# A Nanobody Against a DUF3883 Domain-Containing Protein

A tyrosine stands on a helix of the target, a DUF3883 domain-containing protein, offering both an aromatic face and a hydrogen-bonding hydroxyl. Nearby strands and loops mix hydrophobic and charged side chains. Every structure and binding outcome described here was computed, not measured.

Target sequence: MIESKAIEFVAKYYQNLGYSVIDRQKDNVGYDLLVENSIEKLHIEVKGTSGPDRRFFLSRNERRKSEEIPEWRLALVSSALSKPRMKIYTASEMERAFSFDAKCWECTENNQDTSL

Starting nanobody: QVQLVESGGGLVQAGGSLRLSCAASGNIPKYYMVGWYRQTPGSQRELVATIENLDGSYAGNTNYVDSVKGRFTISGDNAKNTVYLQMSSLKPEDTAVYYCNLKDVDLETMTASDYWGQGTQVTVSS

Structure prediction before any mutation:
């Protein structure tokens, strides 16, 4: 609900600016929207919140994609279900603007290769 | 309504620099994109550079057409409601009338408005 509303909001913003907009959510490409005009092509990852706080979860894969793709952008939509406000960050701007706290670990059993 | 006034054009030798200004006045929106376009006689306007203003800040995306990357820089000054195009290492092919454009998006109504300045001539002699 919040994520889909935030994506819709960002898509309409770029459509109104004259960009073509392609929803890439189902394509497992590491971003939500491809937006393009005559001089630029952007790969937009969208995050939304219900309140005014600019806090979100970013997967390790999403963060890695932000480092690999220069045209990657974060679009953060706060208050997505009421009076939405949007900010857009490059990867480097995101790294400067937010504190990153690790919230999960991938756990893998170690015993398969030496005896197995 | 938004009015745009360009300035800073002129005659300059190849290799030189100019800074164009686009001063905005009137009801300045919170979400908009400023673009510099250029046009030679008999051609359509070419988009050169863009800068986004999001929620009153020029912290948004910037981009450039390939032919000017590394030579031109677009920037904004919120206090003056002015966007600049710093042009360096100018070439004769940069000769054109440069136009400022503001695309205003009202995010509550999802409507768009499009404003243009009158243009400023840039002439680069060899």
């Amino acid at each position: 609900m919040i994520e889909s509303k935030a994506i819709e909001f960002v898509a309409k913003y770029y459509q109104n600016l004259g960009y073509s907009v392609i929803d890439r959510q189902k394509d497992n490409v590491g971003y939500d929207l491809l937006v393009e005009n005559s001089i630029e092509k952007l790969h937009i990852e969208v995050k939304g919140t219900s309140g005014p706080d600019r806090r979100f979860f970013l997967s390790r894969n999403e963060r890695r994609k932000s480092e690999e793709i220069p045209e990657w952008r974060l679009a953060l939509v706060s208050s997505a279900l009421s009076k939405p406000r949007m900010k857009i960050y490059t990867a480097s701007e995101m790294e400067r603007a937010f504190s990153f706290d690790a919230k999960c670990w991938e756990c893998t059993e170690n015993n398969q290769d030496t005896s197995l | 309504q938004v009015q745009l006034v360009e300035s800073g054009g002129g005659l300059v030798q190849a290799g030189g620099s100019l800074r164009l200004s686009c001063a905005a006045s009137g009801n300045i929106p919170k979400y908009y994109m400023v673009g510099w376009y250029r046009q030679t006689p008999g051609s359509q306007r070419e988009l050169v550079a863009t800068i986004e203003n999001l929620d009153g800040s020029y912290a948004g995306n910037t981009n450039y057409v390939d032919s000017v990357k590394g030579r031109f820089t677009i920037s904004g000054d919120n206090a003056k409601n002015t966007v600049y195009l710093q042009m360096s290492s100018l070439k004769p092919e940069d000769t054109a009338v440069y136009y400022c454009n503001l695309k205003d998006v009202d995010l509550e109504t999802m409507t768009a408005s499009d404003y243009w300045g009158q243009g400023t001539q840039v002439t680069v002699s060899s």

Numbering is sequential along each chain, rather than by an antibody scheme. Edits are always in the binder. Each candidate was made from, and compared with, the best design so far, called the template. The first template had no reliably modelled pose.

## 1. Candidate V105T

With V105T in CDR3, computed binding went down. Threonine keeps valine's shape but swaps a methyl for a hydroxyl. Neither design settled into a reliable pose, so contacts could not explain the decline.

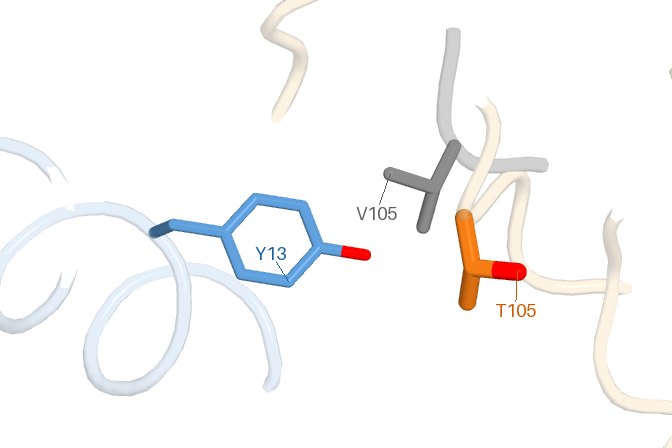
V105T near target Tyr13, with the old binder laid onto the new pose; the old side chain is gray, the new one orange and target residues blue. Only one of the repeated predictions is pictured each time, with dashes for its possible hydrogen bonds; some don't hold up in repeat predictions, and the text doesn't count them.

## 2. Candidate L107I

L107I, also in CDR3, raised computed binding and became the template. A credible pose emerged, with the isoleucine against target Phe9. Branching closer to the backbone may have helped hold a hydrophobic surface against that ring.

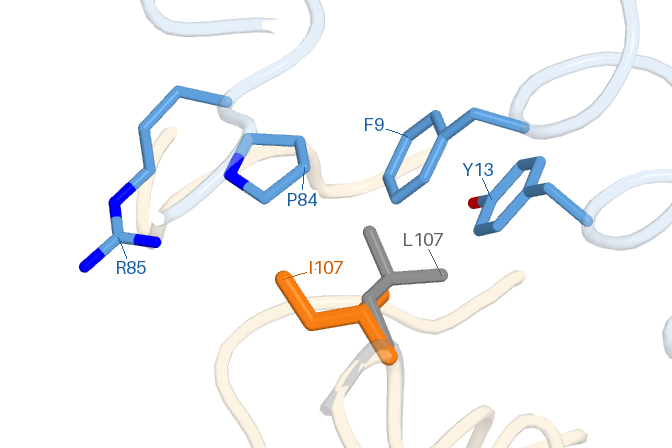
L107I with target Phe9, Tyr13, Pro84 and Arg85.

## 3. Candidate M33I

The CDR1 edit M33I sent computed binding sharply down. The methionine had rested on target Leu17 and Tyr19, whereas isoleucine left the pose uncertain. A shorter side chain branched at its beta carbon probably fitted this patch poorly.

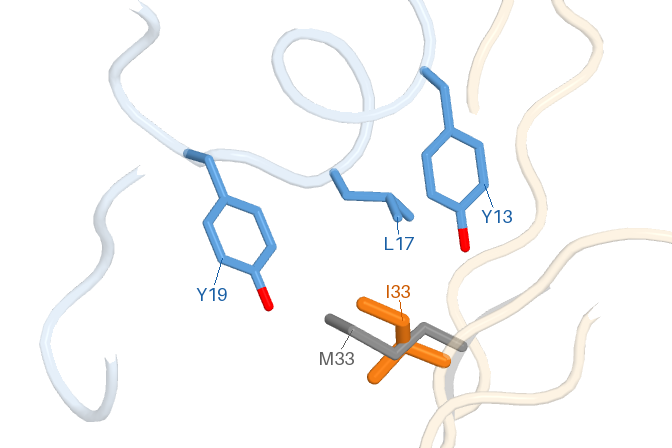
M33I with target Tyr13, Leu17 and Tyr19.

## 4. Candidate T111S

After T111S in CDR3, computed binding fell and the pose became unreliable. The threonine had only grazed target Asn16, so its methyl may have mattered more for loop shape than for contact.

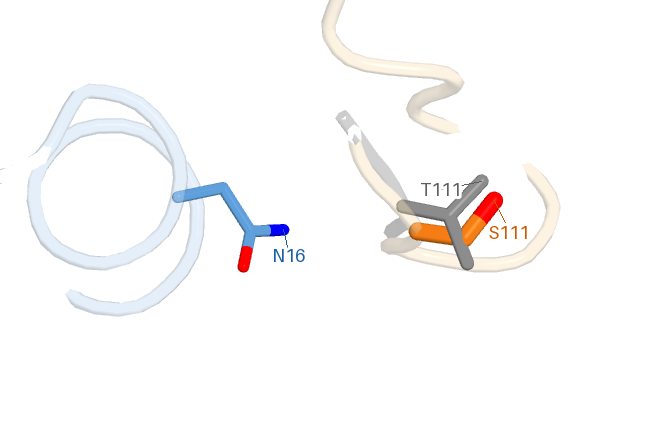
T111S beside target Asn16.

## 5. Candidate L54I and K103F

Pairing L54I in CDR2 with K103F in CDR3 lowered computed binding, and the nanobody docked differently. Binder Leu54 had lain against target Tyr13, Lys87 and Ile88, but isoleucine found no lasting partner. Position 103 left target Leu17 for Phe9, Lys12, Tyr13 and Asn16. Neither edit could be blamed alone.

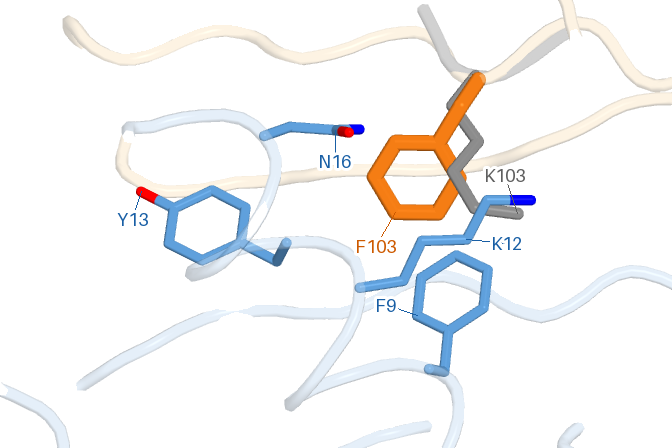
K103F with target Phe9, Lys12, Tyr13 and Asn16, the old binder laid onto the new pose.

## 6. Candidate I107P

I107P brought computed binding down. The isoleucine's contact with target Phe9 gave way to an uncertain pose. Proline has less reach and restricts the backbone, and either property could have unsettled CDR3.

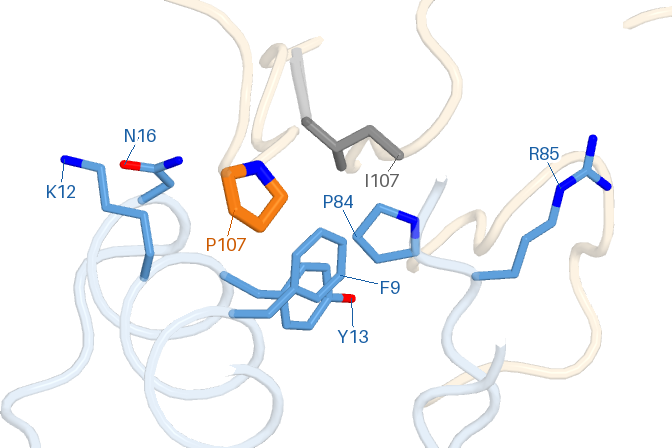
I107P with target residues including Phe9, Tyr13 and Arg85.

## 7. Candidate E52H and E108D

With E52H in CDR2 and E108D in CDR3, computed binding went up, and both entered the template. Binder Glu52 had hydrogen-bonded to target Tyr13 and Tyr14 and leaned on Tyr14. Histidine bonded to Tyr13 and Tyr19 and leaned on Tyr13. Position 108, previously without a stable partner, now brushed target Lys83 and Arg85. A polar ring plausibly suited the tyrosines, though the two edits were not separated.

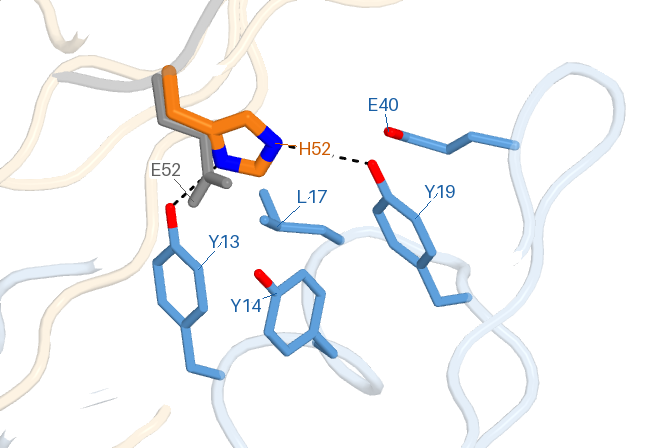
E52H among target Tyr13, Tyr14, Leu17, Tyr19 and Glu40.

## 8. Candidate L54V

L54V in CDR2 increased computed binding and was kept. Valine retained target Lys87 and Ile88 and exchanged Tyr13 for Met86. Binder Thr50 reached target Ile39, while binder His52 left target Tyr13 and settled against Tyr19. The smaller side chain may have let CDR2 sit more comfortably along the strand.

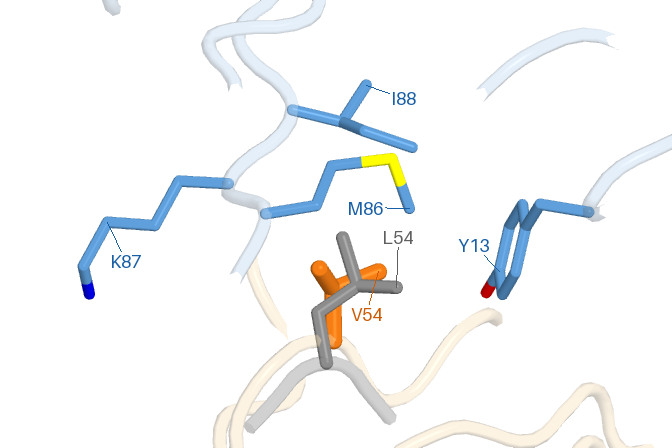
L54V with target Tyr13, Met86, Lys87 and Ile88.

## 9. Candidate D55A and K103F

Combining D55A in CDR2 with K103F caused a steep drop in computed binding. The aspartate's faint contacts with target Arg54, Met86 and Lys87 disappeared, and position 103 moved from target Leu17 to Phe9, Lys12 and Tyr13. Both phenylalanine candidates changed pose, suggesting that the ring redirected docking, although it was never tested alone.

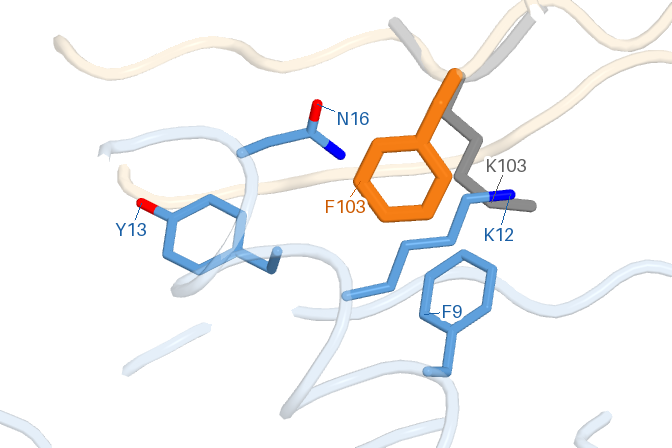
K103F with target Phe9, Lys12, Tyr13 and Asn16, the old binder laid onto the new pose.

## 10. Candidate M33L

Under M33L in CDR1, computed binding rose, giving a new template. Leucine covered target Leu17 and Tyr19, as methionine had. Binder His52 shifted from target Tyr19 to Tyr13 and Tyr14, regaining its bond to Tyr13, while binder Val54 lost target Met86. Leucine branches farther out than isoleucine and is less flexible than methionine, which may explain its advantage over both.

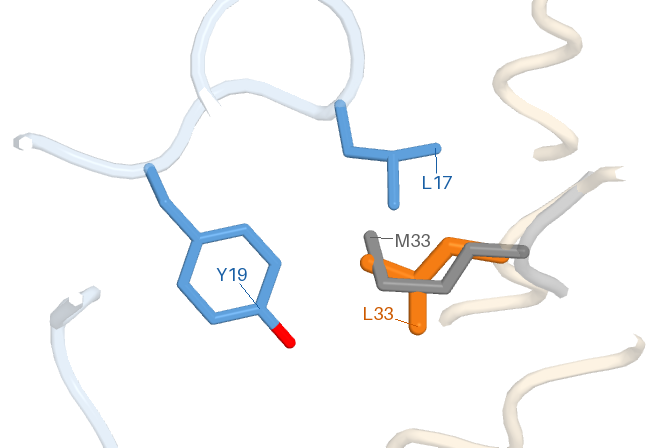
M33L with target Leu17 and Tyr19.

## 11. Candidate A112P

A112P in CDR3 pushed computed binding far down. Proline touched target Asn16, just as alanine had. However, binder His52 lost its packing on target Tyr13, Tyr14 and Leu17, perhaps because a constrained CDR3 shifted the fit. New polar links, from binder His52 to target Tyr19 and a salt bridge from binder Asp55 to target Arg54, did not compensate.

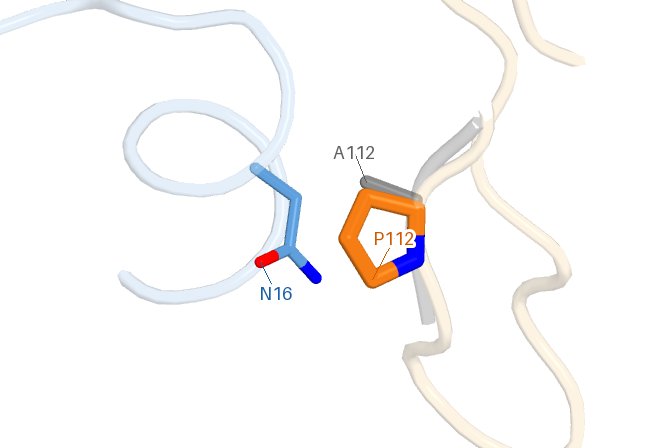
A112P beside target Asn16.

## 12. Candidate P29S and A59Y

Together, P29S in CDR1 and A59Y in CDR2 lifted computed binding, and both were carried forward. Position 29 made no persistent target contact in either form. Where alanine had skimmed target Ile88 and Glu93, tyrosine spread across Ile88, Tyr89, Thr90 and Glu93. Binder Asp55 also met target Lys87, and binder Asn61 hydrogen-bonded to target Glu40. The broad ring was the likelier contributor, but serine could have helped indirectly.

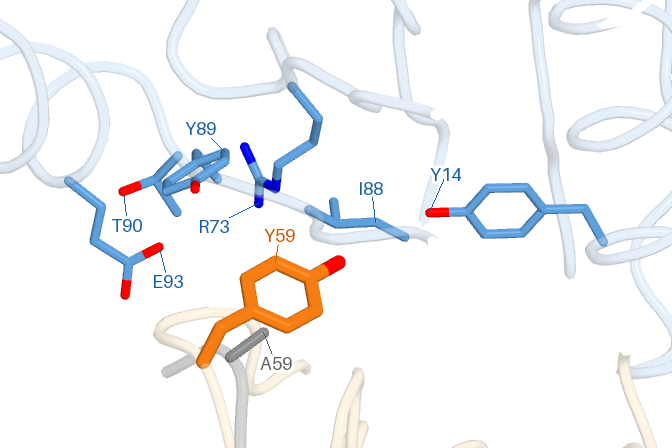
A59Y with target residues including Ile88, Tyr89, Thr90 and Glu93.

## 13. Candidate Y59D

When Y59D followed in CDR2, computed binding went down. Aspartate formed a salt bridge with target Arg73 but kept only Thr90 of the ring's partners, and binder Gly60 lost its backbone hydrogen bond to target Glu93. Broad coverage seemed more valuable here than a charge pair.

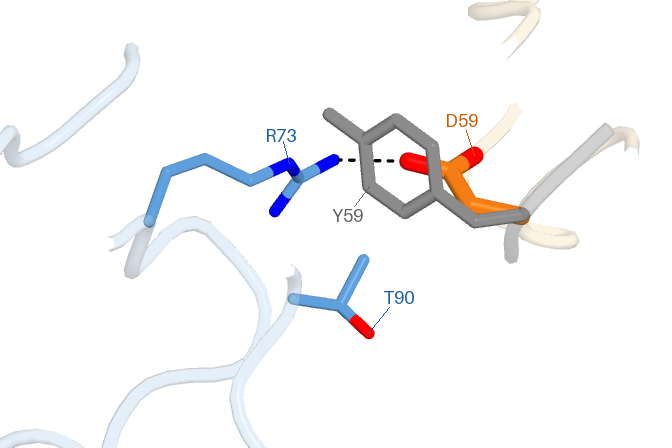
Y59D with target Arg73 and Thr90, the old binder laid onto the new pose.

## 14. Candidate A112N

A112N in CDR3 left computed binding essentially unchanged, so the template kept alanine. Asparagine preserved the contact with target Asn16 and added a hydrogen bond to it, which may merely have replaced bonds to water.

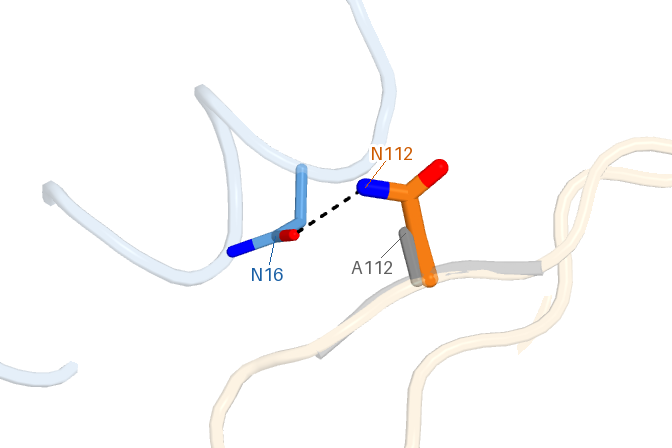
A112N beside target Asn16.

## 15. Candidate Y32N and V54L

With Y32N in CDR1 and V54L in CDR2, computed binding fell a long way. Asparagine sat more firmly on target Tyr13 and Leu17 than tyrosine had, while leucine kept target Ile88 but lost Lys87. Binder His52 gained bonds to target Tyr19 and Glu40, yet binder Tyr31 lost its hold on target Tyr13 and Met86. That loss may have dominated, whichever edit caused it.

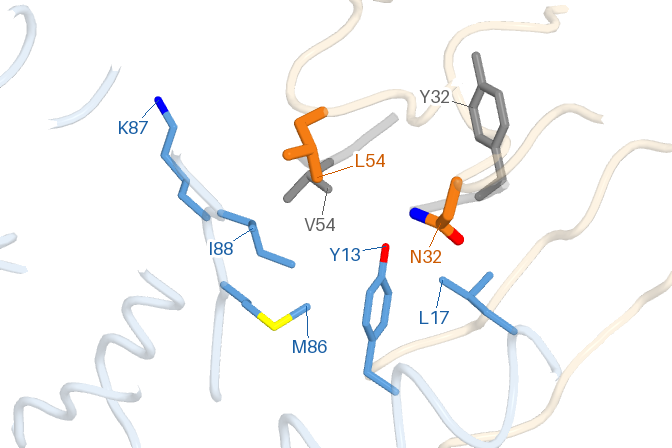
V54L and Y32N with target Tyr13, Leu17, Met86, Lys87 and Ile88.

## 16. Candidate H52L

H52L in CDR2 cut computed binding severely. Histidine had hydrogen-bonded to target Tyr13 and nestled against Tyr13, Tyr14 and Leu17, which leucine only brushed. Binder Tyr59 also lost target Tyr89 and Glu93, and binder Asn61 its bond to target Glu40. This spot apparently needed hydrogen bonding as well as shape.

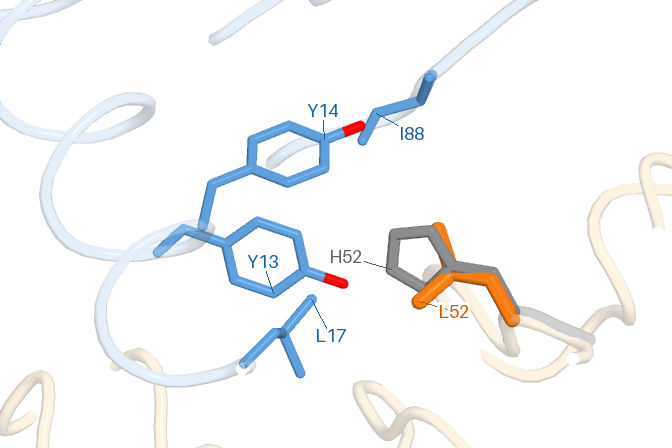
H52L with target Tyr13, Tyr14, Leu17 and Ile88.

## 17. Candidate Y31H and Y32P

The CDR1 pair Y31H and Y32P produced a large fall in computed binding. Binder Tyr31 had bridged target Tyr13 and Met86, hydrogen-bonding to the latter's backbone. Histidine held only Tyr13, by packing and a backbone hydrogen bond, and proline gave up position 32's light touch on target Tyr13 and Leu17. Binder Tyr59 and Gly60 lost contacts too. Shorter reach, a stiffer loop or both could have been responsible.

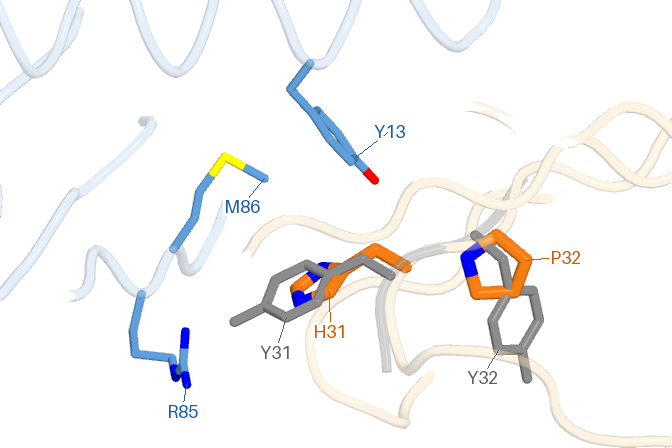
Y31H and Y32P with target Tyr13, Arg85 and Met86.

## 18. Candidate V105Q

V105Q in CDR3 drove computed binding steeply down. Valine had fitted against target Tyr13, Asn16 and Leu17. Glutamine added hydrogen bonds to Asn16 and the Tyr13 backbone but lost Leu17, and binder Tyr59 slipped off target Tyr89. Together with the threonine result, this suggested a preference for a compact nonpolar side chain.

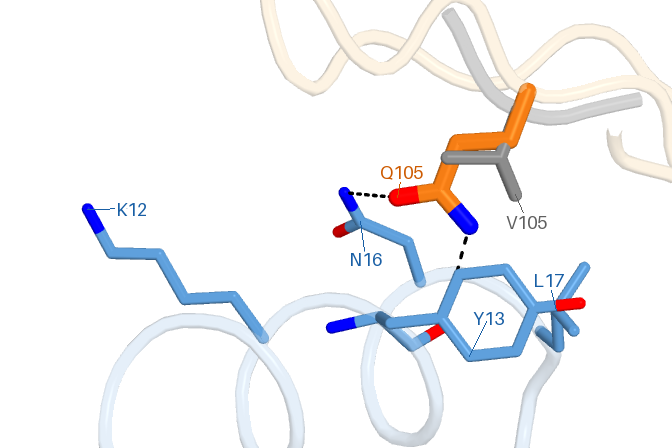
V105Q with target Lys12, Tyr13, Asn16 and Leu17.

## The resulting design

Candidate 12 was the best overall, carrying P29S, M33L, E52H, L54V, A59Y, L107I and E108D. Its computed binding was far above the start's, and its interface was confidently predicted.

Final nanobody: QVQLVESGGGLVQAGGSLRLSCAASGNISKYYLVGWYRQTPGSQRELVATIHNVDGSYYGNTNYVDSVKGRFTISGDNAKNTVYLQMSSLKPEDTAVYYCNLKDVDIDTMTASDYWGQGTQVTVSS

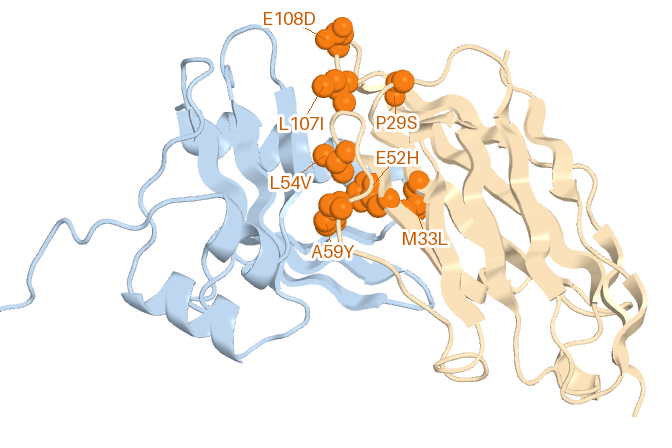
The final complex, with the target pale blue, the binder pale orange and side chains that differ from the start as orange spheres.

## What the target wants from a binder

The predictions favor close packing around the target's Phe9, Tyr13 and Leu17. On the binder, that means isoleucine at 107, compact nonpolar valine at 105, leucine at 33 and a hydrogen-bonding histidine ring at 52. Binder Tyr31 links this helix to target Met86, while binder Met110 adds packing and a backbone bond to target Asn16.

Along target Lys87 to Glu93, they favor a small hydrophobic residue at binder position 54 and a broad aromatic one at 59. The framework completes the modelled interface, with binder Leu47, Asn63 and Val65 on target Ile39, and binder Asn61 and Asn63 bonding to target Glu40.

In the binder, the predictions argue against isoleucine at 33, leucine at 52, polar residues at 105, serine at 111, proline at 107 or 112 and, less certainly, phenylalanine at 103. Extra hydrogen bonds and salt bridges did not raise computed binding when they came at the expense of established packing.